# Fitting an antibody to the strands of a Big-1 domain

A β-sheet offers a binder little depth to grip. At this site on a Big-1 domain-containing protein from Enterobacteriaceae, aromatic and aliphatic side chains lay among charges and amides. The chemical problem was to cover the greasy patches without stranding their polar neighbors.

Target sequence: MQSIGYTPIQERANVGTQEINCIDFCVKEGDTPVGGLTLSFLCNGHARLSHTTQVTDKQGIARVYLASETKEDVSIKAFYYDRGELNFQYAIVNFI

Starting antibody Fv: VH: QVQLQQSGAELVKPGASVKLSCKASGYTFTLDIVNWVRQRPEQGLEWIGWIFSPTGGTQYNEKFKGKATLTTDTSSSTAYMQLSRLTSEDSAVYFCAREDVSTDDYYWGQGTLVTVSA VL: DIVMTQSPATLSVTPGDRVSLSCRASQSVGSLLHWYQQKSHESPRLLIKYASRSASGIPSRFSGSGSGSDFTLSINSVEPEDVGVYYCQNIYTSRLTFGAGTKLELK

Co-folded model of the target and the binder:
Amino acid sequence: MQSIGYTPIQERANVGTQEINCIDFCVKEGDTPVGGLTLSFLCNGHARLSHTTQVTDKQGIARVYLASETKEDVSIKAFYYDRGELNFQYAIVNFI
Amino acid sequence: QVQLQQSGAELVKPGASVKLSCKASGYTFTLDIVNWVRQRPEQGLEWIGWIFSPTGGTQYNEKFKGKATLTTDTSSSTAYMQLSRLTSEDSAVYFCAREDVSTDDYYWGQGTLVTVSA
Amino acid sequence: DIVMTQSPATLSVTPGDRVSLSCRASQSVGSLLHWYQQKSHESPRLLIKYASRSASGIPSRFSGSGSGSDFTLSINSVEPEDVGVYYCQNIYTSRLTFGAGTKLELK
């Protein structure tokens, strides 16, 4: 069974700044990275994503950048297929 | 104003099938995850499955594979669940719950009572 | 699937009590857990999203805490209208399992 985690660079971000927040989605099968997997991203609120899709690298990492002009909790949903079955993972970033 | 309206109560015989509906009004869902949940009399909530409306992609609780089939009609903002080969164990209230992916708002329908009786 | 274990099964309270409801996941779910309230003969209502974030319109007496595998829903001063069943739900995987619920009742 594939598992996915995420690692935000910052859990909190300031609105309207140069400060860039990013999320690394890491996909593994057991302990083995899953490279070449396409993730599709949707977010709530007024946040902007750098990519609507991203492919995991050889370390199983897909990175997406986000920014918002609004103080809000932004949820990001990463969708992917595991052997034909649709799956998703939530991630949360608080813009302050 | 968003409202979820589920179809009316069903009284059916064992072995029959029923198709329940969950219609959104107040705006059109185009990016939503529609969950279906069963609650048998005096029991807790059982997750049946969900459907992601843009793709029709589904996930089912293993217990309900072969029992439930989820579909959507995005033009009418309506989600459907067909329940097959009904038995008295399927008598329950069935809820839909819709998550608007763009707002994280979460809406529950009023539930549909299904009674399976000989 | 991730098993969600709620305790206690039933909690008898007096209005004004501070209460805590427990939810334990069979594996770490980070903060990816929702709490619901269901009053008698009603649909469930989302109370707390992502372990600690209040849903829209939820009274401030409700709060959530915890991360990983242990989570708590707190009511800092129970009101008679809070009678009902409270469920936690795993949202870490796309297989969205519920706990069995904790029934909150007046003594």

Antibody residues carry H: or L: for the heavy or light chain and are numbered sequentially along each, while unprefixed residues belong to the target. All structures and outcomes were computed rather than measured, with each effect judged by comparing modelled interfaces. Every trial began from the best design so far, called the working design.

## 1. L:p.Leu32Thr

L:p.Leu32Thr, in CDR-L1, was predicted to bind worse and was dropped. Leucine had rested against Tyr90, whereas threonine only grazed Tyr6, Tyr90 and Ile92. H:Asp104 also lost its packing on Asn44. The shorter, more polar side chain probably covered the aromatic ring less well.

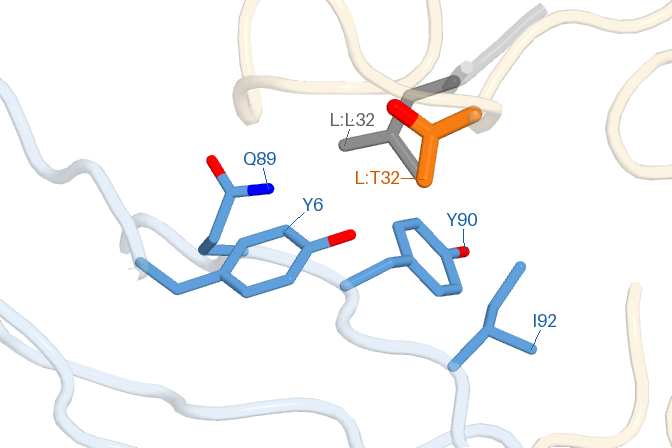
L:p.Leu32Thr is shown near Tyr6, Tyr90 and Ile92, with the old side chain gray, the new one orange and target residues blue. In every panel, a dashed line is a polar contact in that particular model; only those that persist from model to model count as bonds in the text.

## 2. L:p.Leu32Tyr

L:p.Leu32Tyr was strongly disfavored by the calculation and was set aside. No reliable binding arrangement emerged to replace leucine's packing on Tyr90. Taken with the threonine result, this suggested that the spot suited a medium-sized, flexible hydrocarbon.

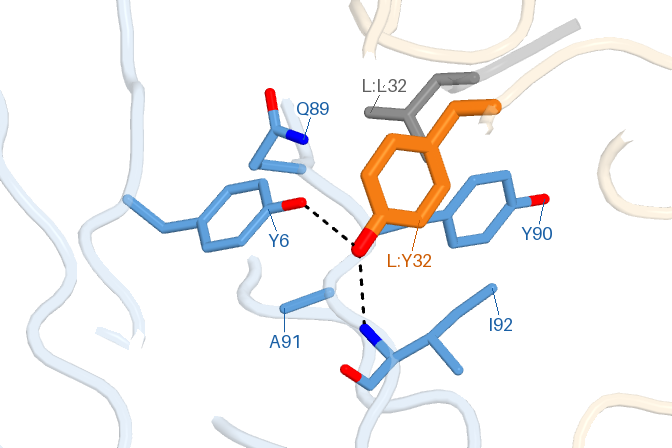
L:p.Leu32Tyr is shown with Tyr6, Tyr90 and Ile92.

## 3. H:p.Ile33Ala + L:p.Ile91Val

With H:p.Ile33Ala + L:p.Ile91Val, computed binding went down sharply, and neither was kept. The isoleucines, in CDR-H1 and CDR-L3, had packed against Phe88 and Tyr90 respectively. The model could not place the variant with confidence. Both substitutions removed hydrocarbon beside an aromatic ring, but their separate costs were unknown.

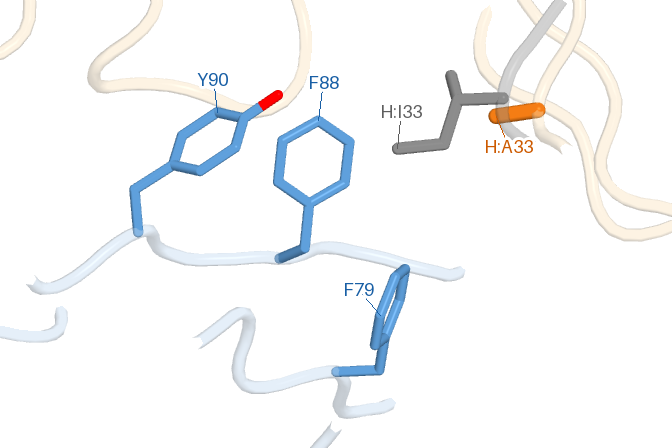
H:p.Ile33Ala is overlaid on the earlier pose beside Phe79, Phe88 and Tyr90.

## 4. H:p.Leu31Trp + H:p.Glu99His + L:p.Ile91Leu

H:p.Leu31Trp + H:p.Glu99His + L:p.Ile91Leu underperformed badly in silico and was discarded. H:Leu31 in CDR-H1 had merely brushed Leu42, and L:Ile91 had packed on Tyr90. H:Glu99 in CDR-H3 had formed a salt bridge with Lys77 and a hydrogen bond to Tyr90. Histidine lacks that negative charge, a plausible liability, but with no dependable model the cause remained open.

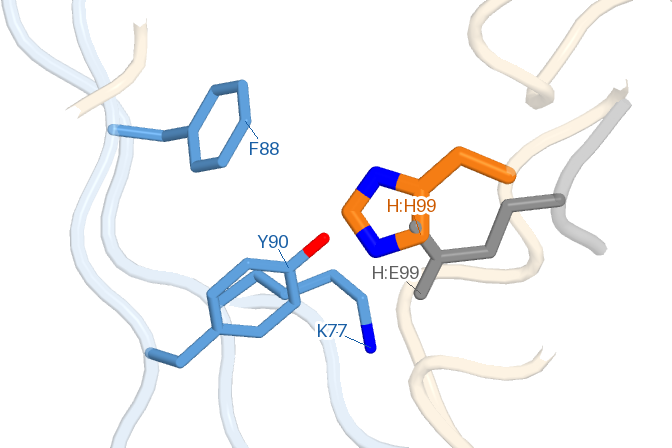
H:p.Glu99His is overlaid on the earlier pose near Lys77, Phe88 and Tyr90.

## 5. L:p.Ser31Ala + L:p.Ser94Tyr

The pair L:p.Ser31Ala + L:p.Ser94Tyr was predicted to be highly deleterious and went no further. L:Ser31 in CDR-L1 had scarcely reached Tyr6, while L:Ser94 in CDR-L3 had hydrogen-bonded to Asn87 and nestled against Asn87 and Phe88. Tyrosine may have been too large for that niche, although the variant's placement was too uncertain to tell.

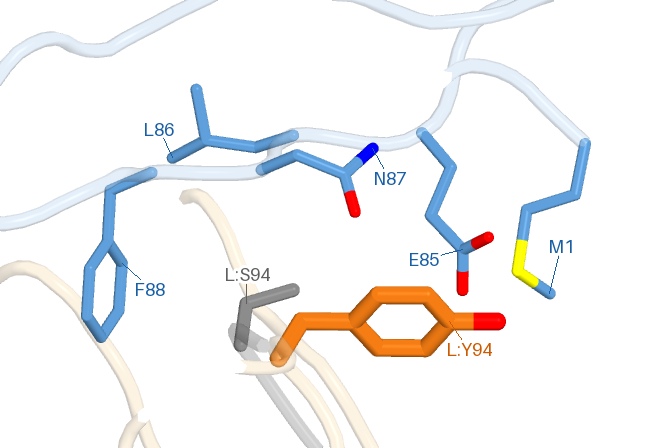
L:p.Ser94Tyr is superimposed on the earlier pose beside Leu86, Asn87 and Phe88.

## 6. L:p.Leu96Lys

L:p.Leu96Lys, in CDR-L3, was predicted to be neutral, so leucine stayed. Leucine had only skimmed Phe88, and lysine packed against it. Lysine's methylene groups can lie along a ring, but the cost of bringing a charge there may have offset the closer contact.

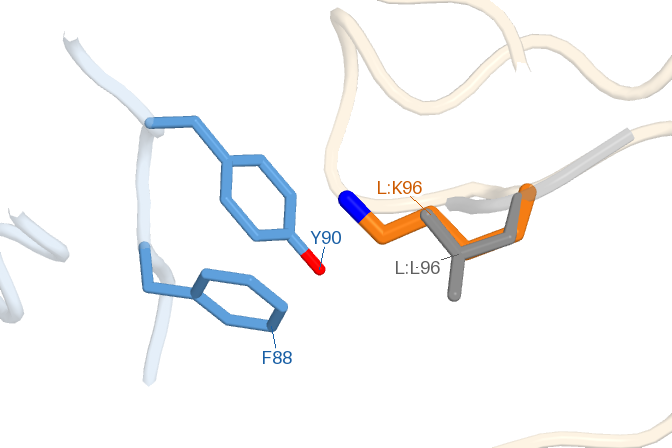
L:p.Leu96Lys is shown with Phe88 and Tyr90.

## 7. H:p.Gly57Leu + L:p.Tyr92Phe

For H:p.Gly57Leu + L:p.Tyr92Phe, predicted binding was far worse, and both were dropped. H:Gly57 in CDR-H2 had lightly touched Leu86, as L:Tyr92 in CDR-L3 had Ile4 and Gln89. No credible complex emerged, which such faint contacts did not explain. Replacing glycine can strain a loop, but that was not tested alone.

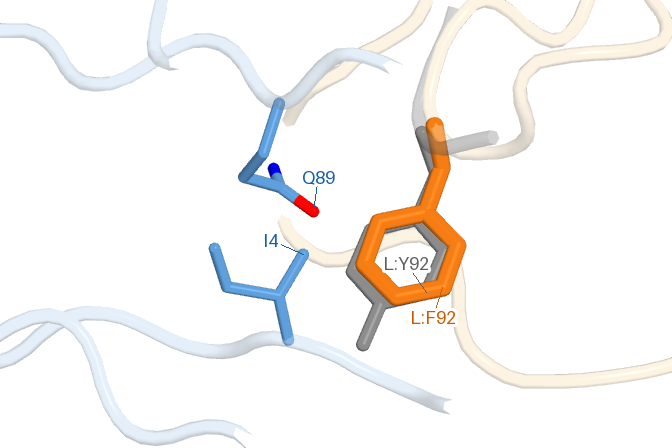
L:p.Tyr92Phe is laid onto the earlier pose near Ile4 and Gln89.

## 8. H:p.Glu99Lys

H:p.Glu99Lys sent computed binding steeply down, and glutamate was retained. The model found no convincing pose. Reversing the charge removed the carboxylate that had paired with Lys77 and hydrogen-bonded to Tyr90, and probably added repulsion from Lys77. This single substitution tied the loss to the position itself.

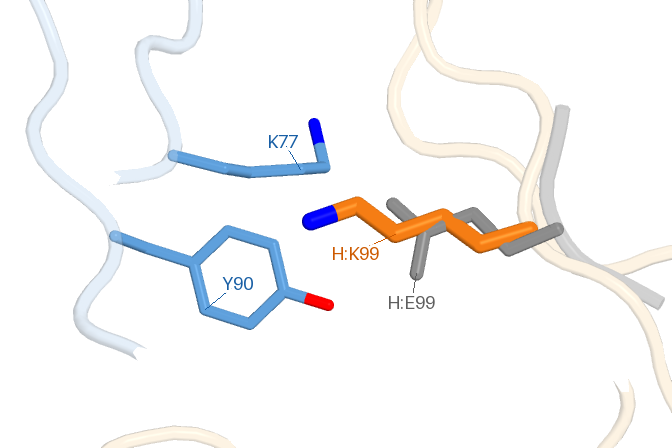
H:p.Glu99Lys is overlaid on the earlier pose with Lys77 and Tyr90.

## 9. L:p.Leu32Phe + L:p.Ser94Lys + L:p.Arg95Lys

The calculation heavily disfavored L:p.Leu32Phe + L:p.Ser94Lys + L:p.Arg95Lys, and none was adopted. The original residues had supplied, in order, packing on Tyr90, a hydrogen bond to Asn87 and a salt bridge from CDR-L3 to Glu85. The variant's contacts could not be trusted. A ring at L:32 echoed trial 2, but any of the substitutions could have contributed.

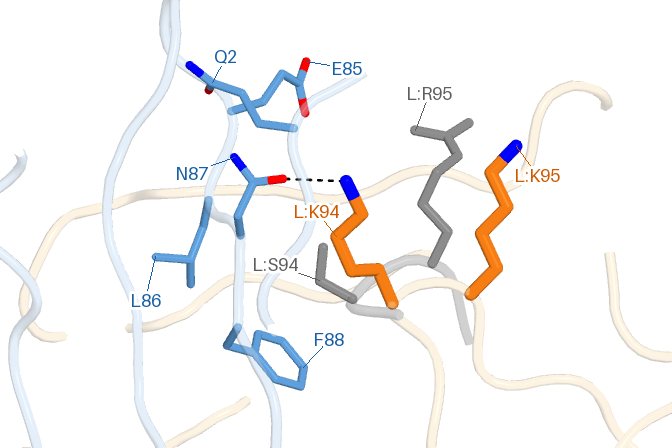
L:p.Ser94Lys + L:p.Arg95Lys is shown beside Glu85, Asn87 and Phe88.

## 10. H:p.Glu99Gly + L:p.Leu96Gln

H:p.Glu99Gly + L:p.Leu96Gln underperformed by a wide margin in silico and was not kept. Again there was no reliable pose. Glycine left no side chain to meet Lys77 or Tyr90, and glutamine put an amide where leucine had grazed Phe88. Since L:96 had tolerated lysine, the missing carboxylate was the likelier cause.

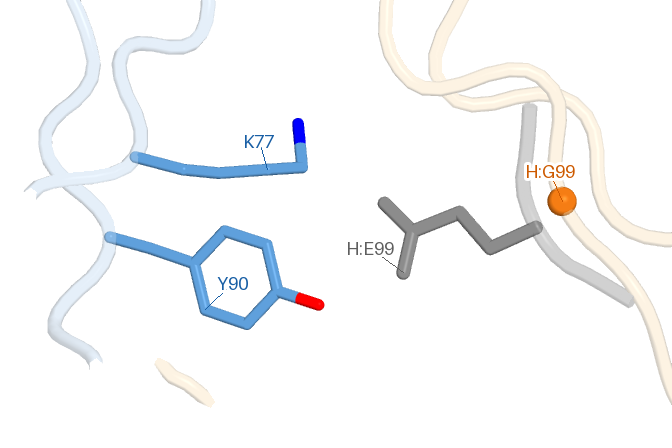
H:p.Glu99Gly is superimposed on the earlier pose near Lys77 and Tyr90.

## 11. L:p.Tyr92Asn

L:p.Tyr92Asn was predicted to bind better and entered the working design. Tyrosine had made only glancing contact with Ile4 and Gln89. Asparagine hydrogen-bonded to Gln89, with backbone participating in the pairing. A compact amide, able to both donate and accept, apparently suited this polar spot better than a loosely placed ring.

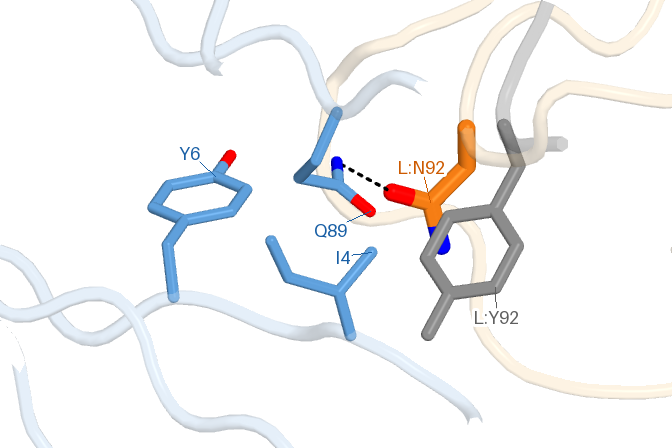
L:p.Tyr92Asn is shown with Ile4, Tyr6 and Gln89.

## 12. H:p.Thr55Asp

H:p.Thr55Asp, in CDR-H2, left computed binding essentially unchanged and was not carried forward. Threonine had sat just within reach of Tyr81 and Leu86. Aspartate hydrogen-bonded to Tyr81, and L:Tyr50 in CDR-L2 picked up packing on Tyr90. The new bond may only have repaid the cost of taking water from the carboxylate.

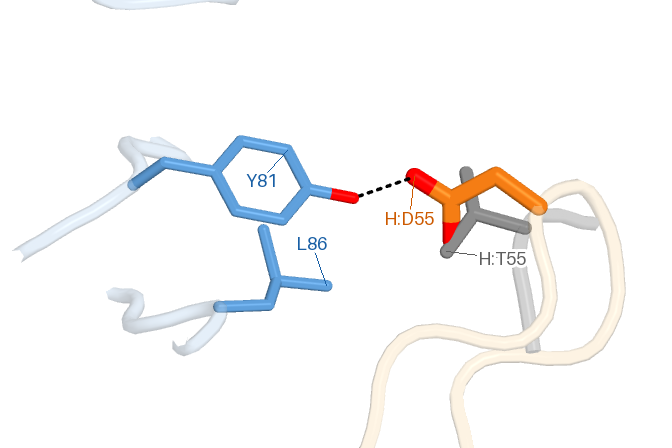
H:p.Thr55Asp is shown beside Tyr81 and Leu86.

## 13. H:p.Val101Ile + H:p.Ser102Lys

H:p.Val101Ile + H:p.Ser102Lys outperformed the working design in silico, and both CDR-H3 substitutions were kept. Isoleucine packed on Leu42 and Lys77 as valine had, and lysine preserved serine's main-chain hydrogen bond with the backbone of Gly45. Elsewhere, H:Gln59 regained a hydrogen bond to the Leu86 backbone. Isoleucine's extra carbon may have filled space better, but the largely unchanged contacts singled out neither substitution.

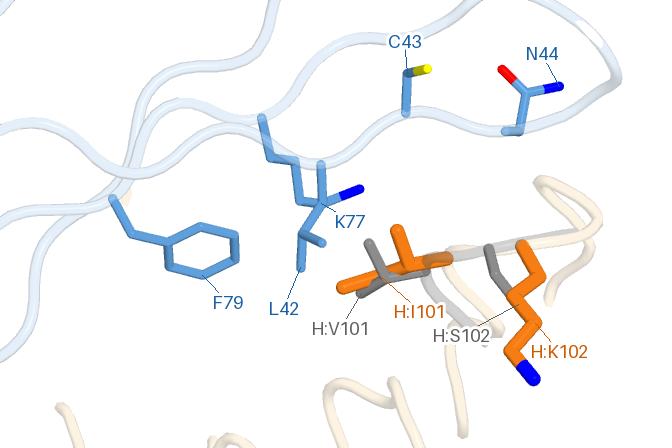
H:p.Val101Ile + H:p.Ser102Lys is shown near Leu42, Asn44, Lys77 and Phe79.

## 14. H:p.Phe52Arg + L:p.Ser94Asn

H:p.Phe52Arg + L:p.Ser94Asn was predicted to be severely deleterious and was discarded. H:Phe52 in CDR-H2 had covered Leu42, Phe79 and Leu86, while L:Ser94 had bonded to Asn87 and packed on Phe88. The complex could not be modelled confidently. A charge on that greasy patch was a reasonable suspect, as was enlarging the serine.

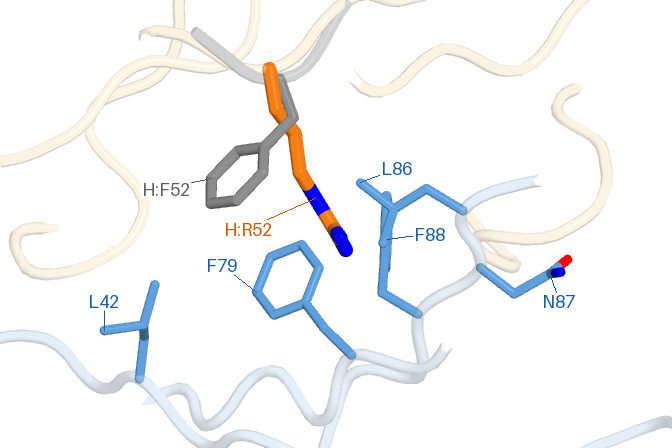
H:p.Phe52Arg is laid onto the earlier pose beside Leu42, Phe79 and Leu86.

## 15. L:p.Arg53Gln + L:p.Ile91Phe + L:p.Ser94Leu

Under L:p.Arg53Gln + L:p.Ile91Phe + L:p.Ser94Leu, computed binding fell a long way, and the set was dropped. In CDR-L2, glutamine still touched Asp73 but lacked arginine's salt bridge. Phenylalanine kept the packing on Tyr90, and leucine lay against Asn87 and Phe88 without serine's hydrogen bond.

The antibody also shifted, separating H:Phe52 from Leu42 and breaking both the H:Gln59 bond to Asn87 and the H:Glu99 bridge to Lys77. Added bulk in CDR-L3 may have displaced it.

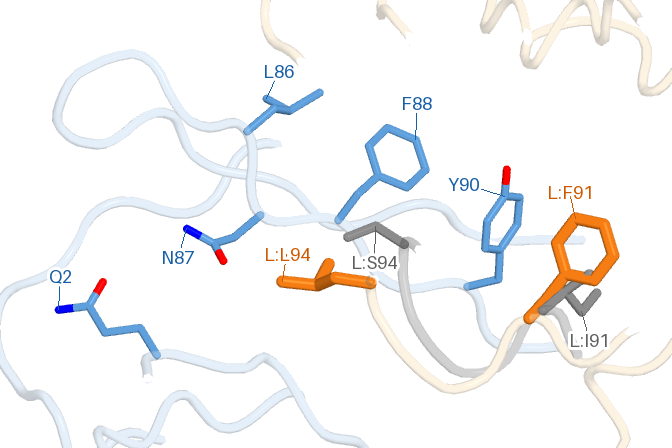
L:p.Ile91Phe + L:p.Ser94Leu is shown with Asn87, Phe88 and Tyr90.

## 16. H:p.Gln59Val

H:p.Gln59Val, in CDR-H2, was disfavored by the calculation, so glutamine remained. Its side chain had packed on Glu85 and hydrogen-bonded to Asn87 and the Leu86 backbone. Valine offered only packing on Leu86, and L:Ser94 lost its bond to Asn87 too. The amide seemed to support a polar network that hydrocarbon could not maintain.

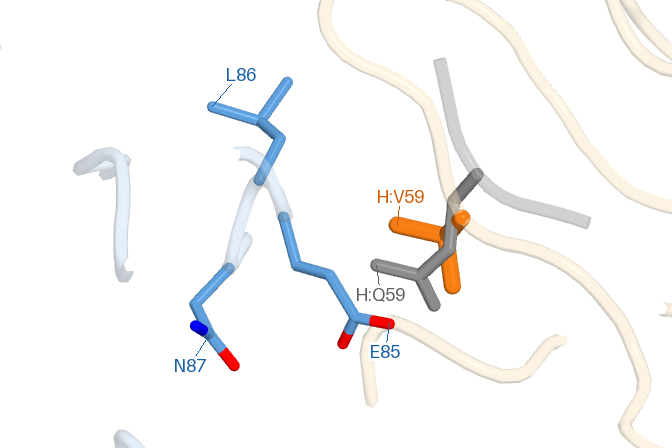
H:p.Gln59Val is shown beside Glu85, Leu86 and Asn87.

## 17. H:p.Leu31Phe + H:p.Phe52Leu + H:p.Thr55Val

H:p.Leu31Phe + H:p.Phe52Leu + H:p.Thr55Val was predicted to be beneficial and joined the working design. H:Phe31 took over the packing that leucine had by then made on Leu42. H:Leu52 kept Phe79 and Leu86 but gave up Leu42, and H:Val55 only brushed Tyr81.

Nearby, H:Thr58 gained a backbone-to-backbone hydrogen bond with Leu86, H:Ile101 reached Cys43, and H:Lys102 added bonding to the Gly45 backbone. Redistributing the bulk may have let the loops settle closer, though no substitution could be credited alone.

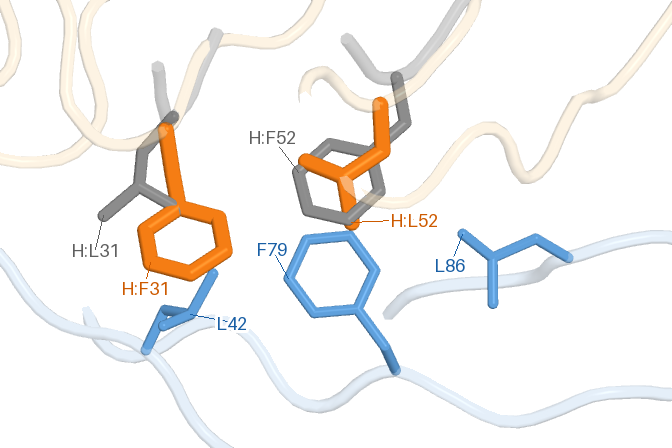
H:p.Leu31Phe + H:p.Phe52Leu is shown with Leu42, Phe79 and Leu86.

## What the predictions favored on this target

The best design overall carried H:p.Leu31Phe + H:p.Phe52Leu + H:p.Thr55Val + H:p.Val101Ile + H:p.Ser102Lys + L:p.Tyr92Asn. It was predicted to bind far better than the start, with a moderately confident interface.

Final sequence: VH: QVQLQQSGAELVKPGASVKLSCKASGYTFTFDIVNWVRQRPEQGLEWIGWILSPVGGTQYNEKFKGKATLTTDTSSSTAYMQLSRLTSEDSAVYFCAREDIKTDDYYWGQGTLVTVSA VL: DIVMTQSPATLSVTPGDRVSLSCRASQSVGSLLHWYQQKSHESPRLLIKYASRSASGIPSRFSGSGSGSDFTLSINSVEPEDVGVYYCQNINTSRLTFGAGTKLELK

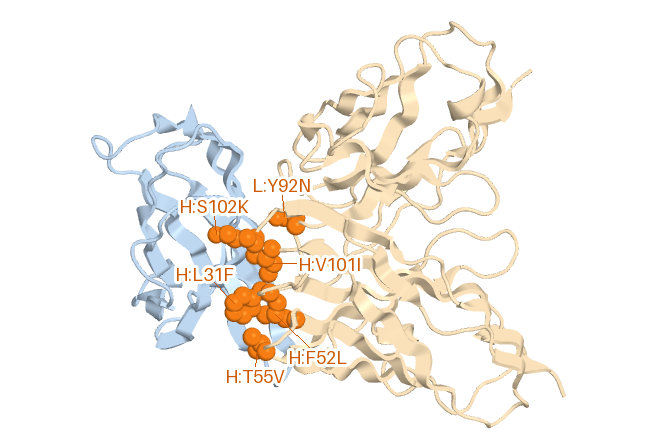
The whole final complex is shown with the target pale blue, the binder pale orange and side chains that differ from the start as orange spheres.

The predictions favored well-fitted hydrophobic cover. H:Phe31, H:Leu52 and H:Ile101 shared the patch formed by Leu42, Phe79 and Leu86. H:Ile33, H:Trp50 and L:Leu96 met Phe88, while L:Leu32, L:Tyr50 and L:Ile91 met Tyr90.

Around these, the models favored matched polar partners: an acid at H:99 for Lys77 and Tyr90, an amide at H:59 for Asn87 and the Leu86 backbone, and a short amide at L:92 for Gln89. Serine at L:94 bonded to Asn87, and every variant enlarging it fared much worse, though always alongside other substitutions. L:Arg53 paired with Asp73, and L:Arg95 and the framework residue H:Lys65 with Glu85, but none was tested alone.

The calculations argued against removing the acid at H:99, swapping the H:59 amide for hydrocarbon, or straying from a leucine-like side chain at L:32. More tentatively, they disfavored charge at H:52 and extra bulk at L:91 and L:94.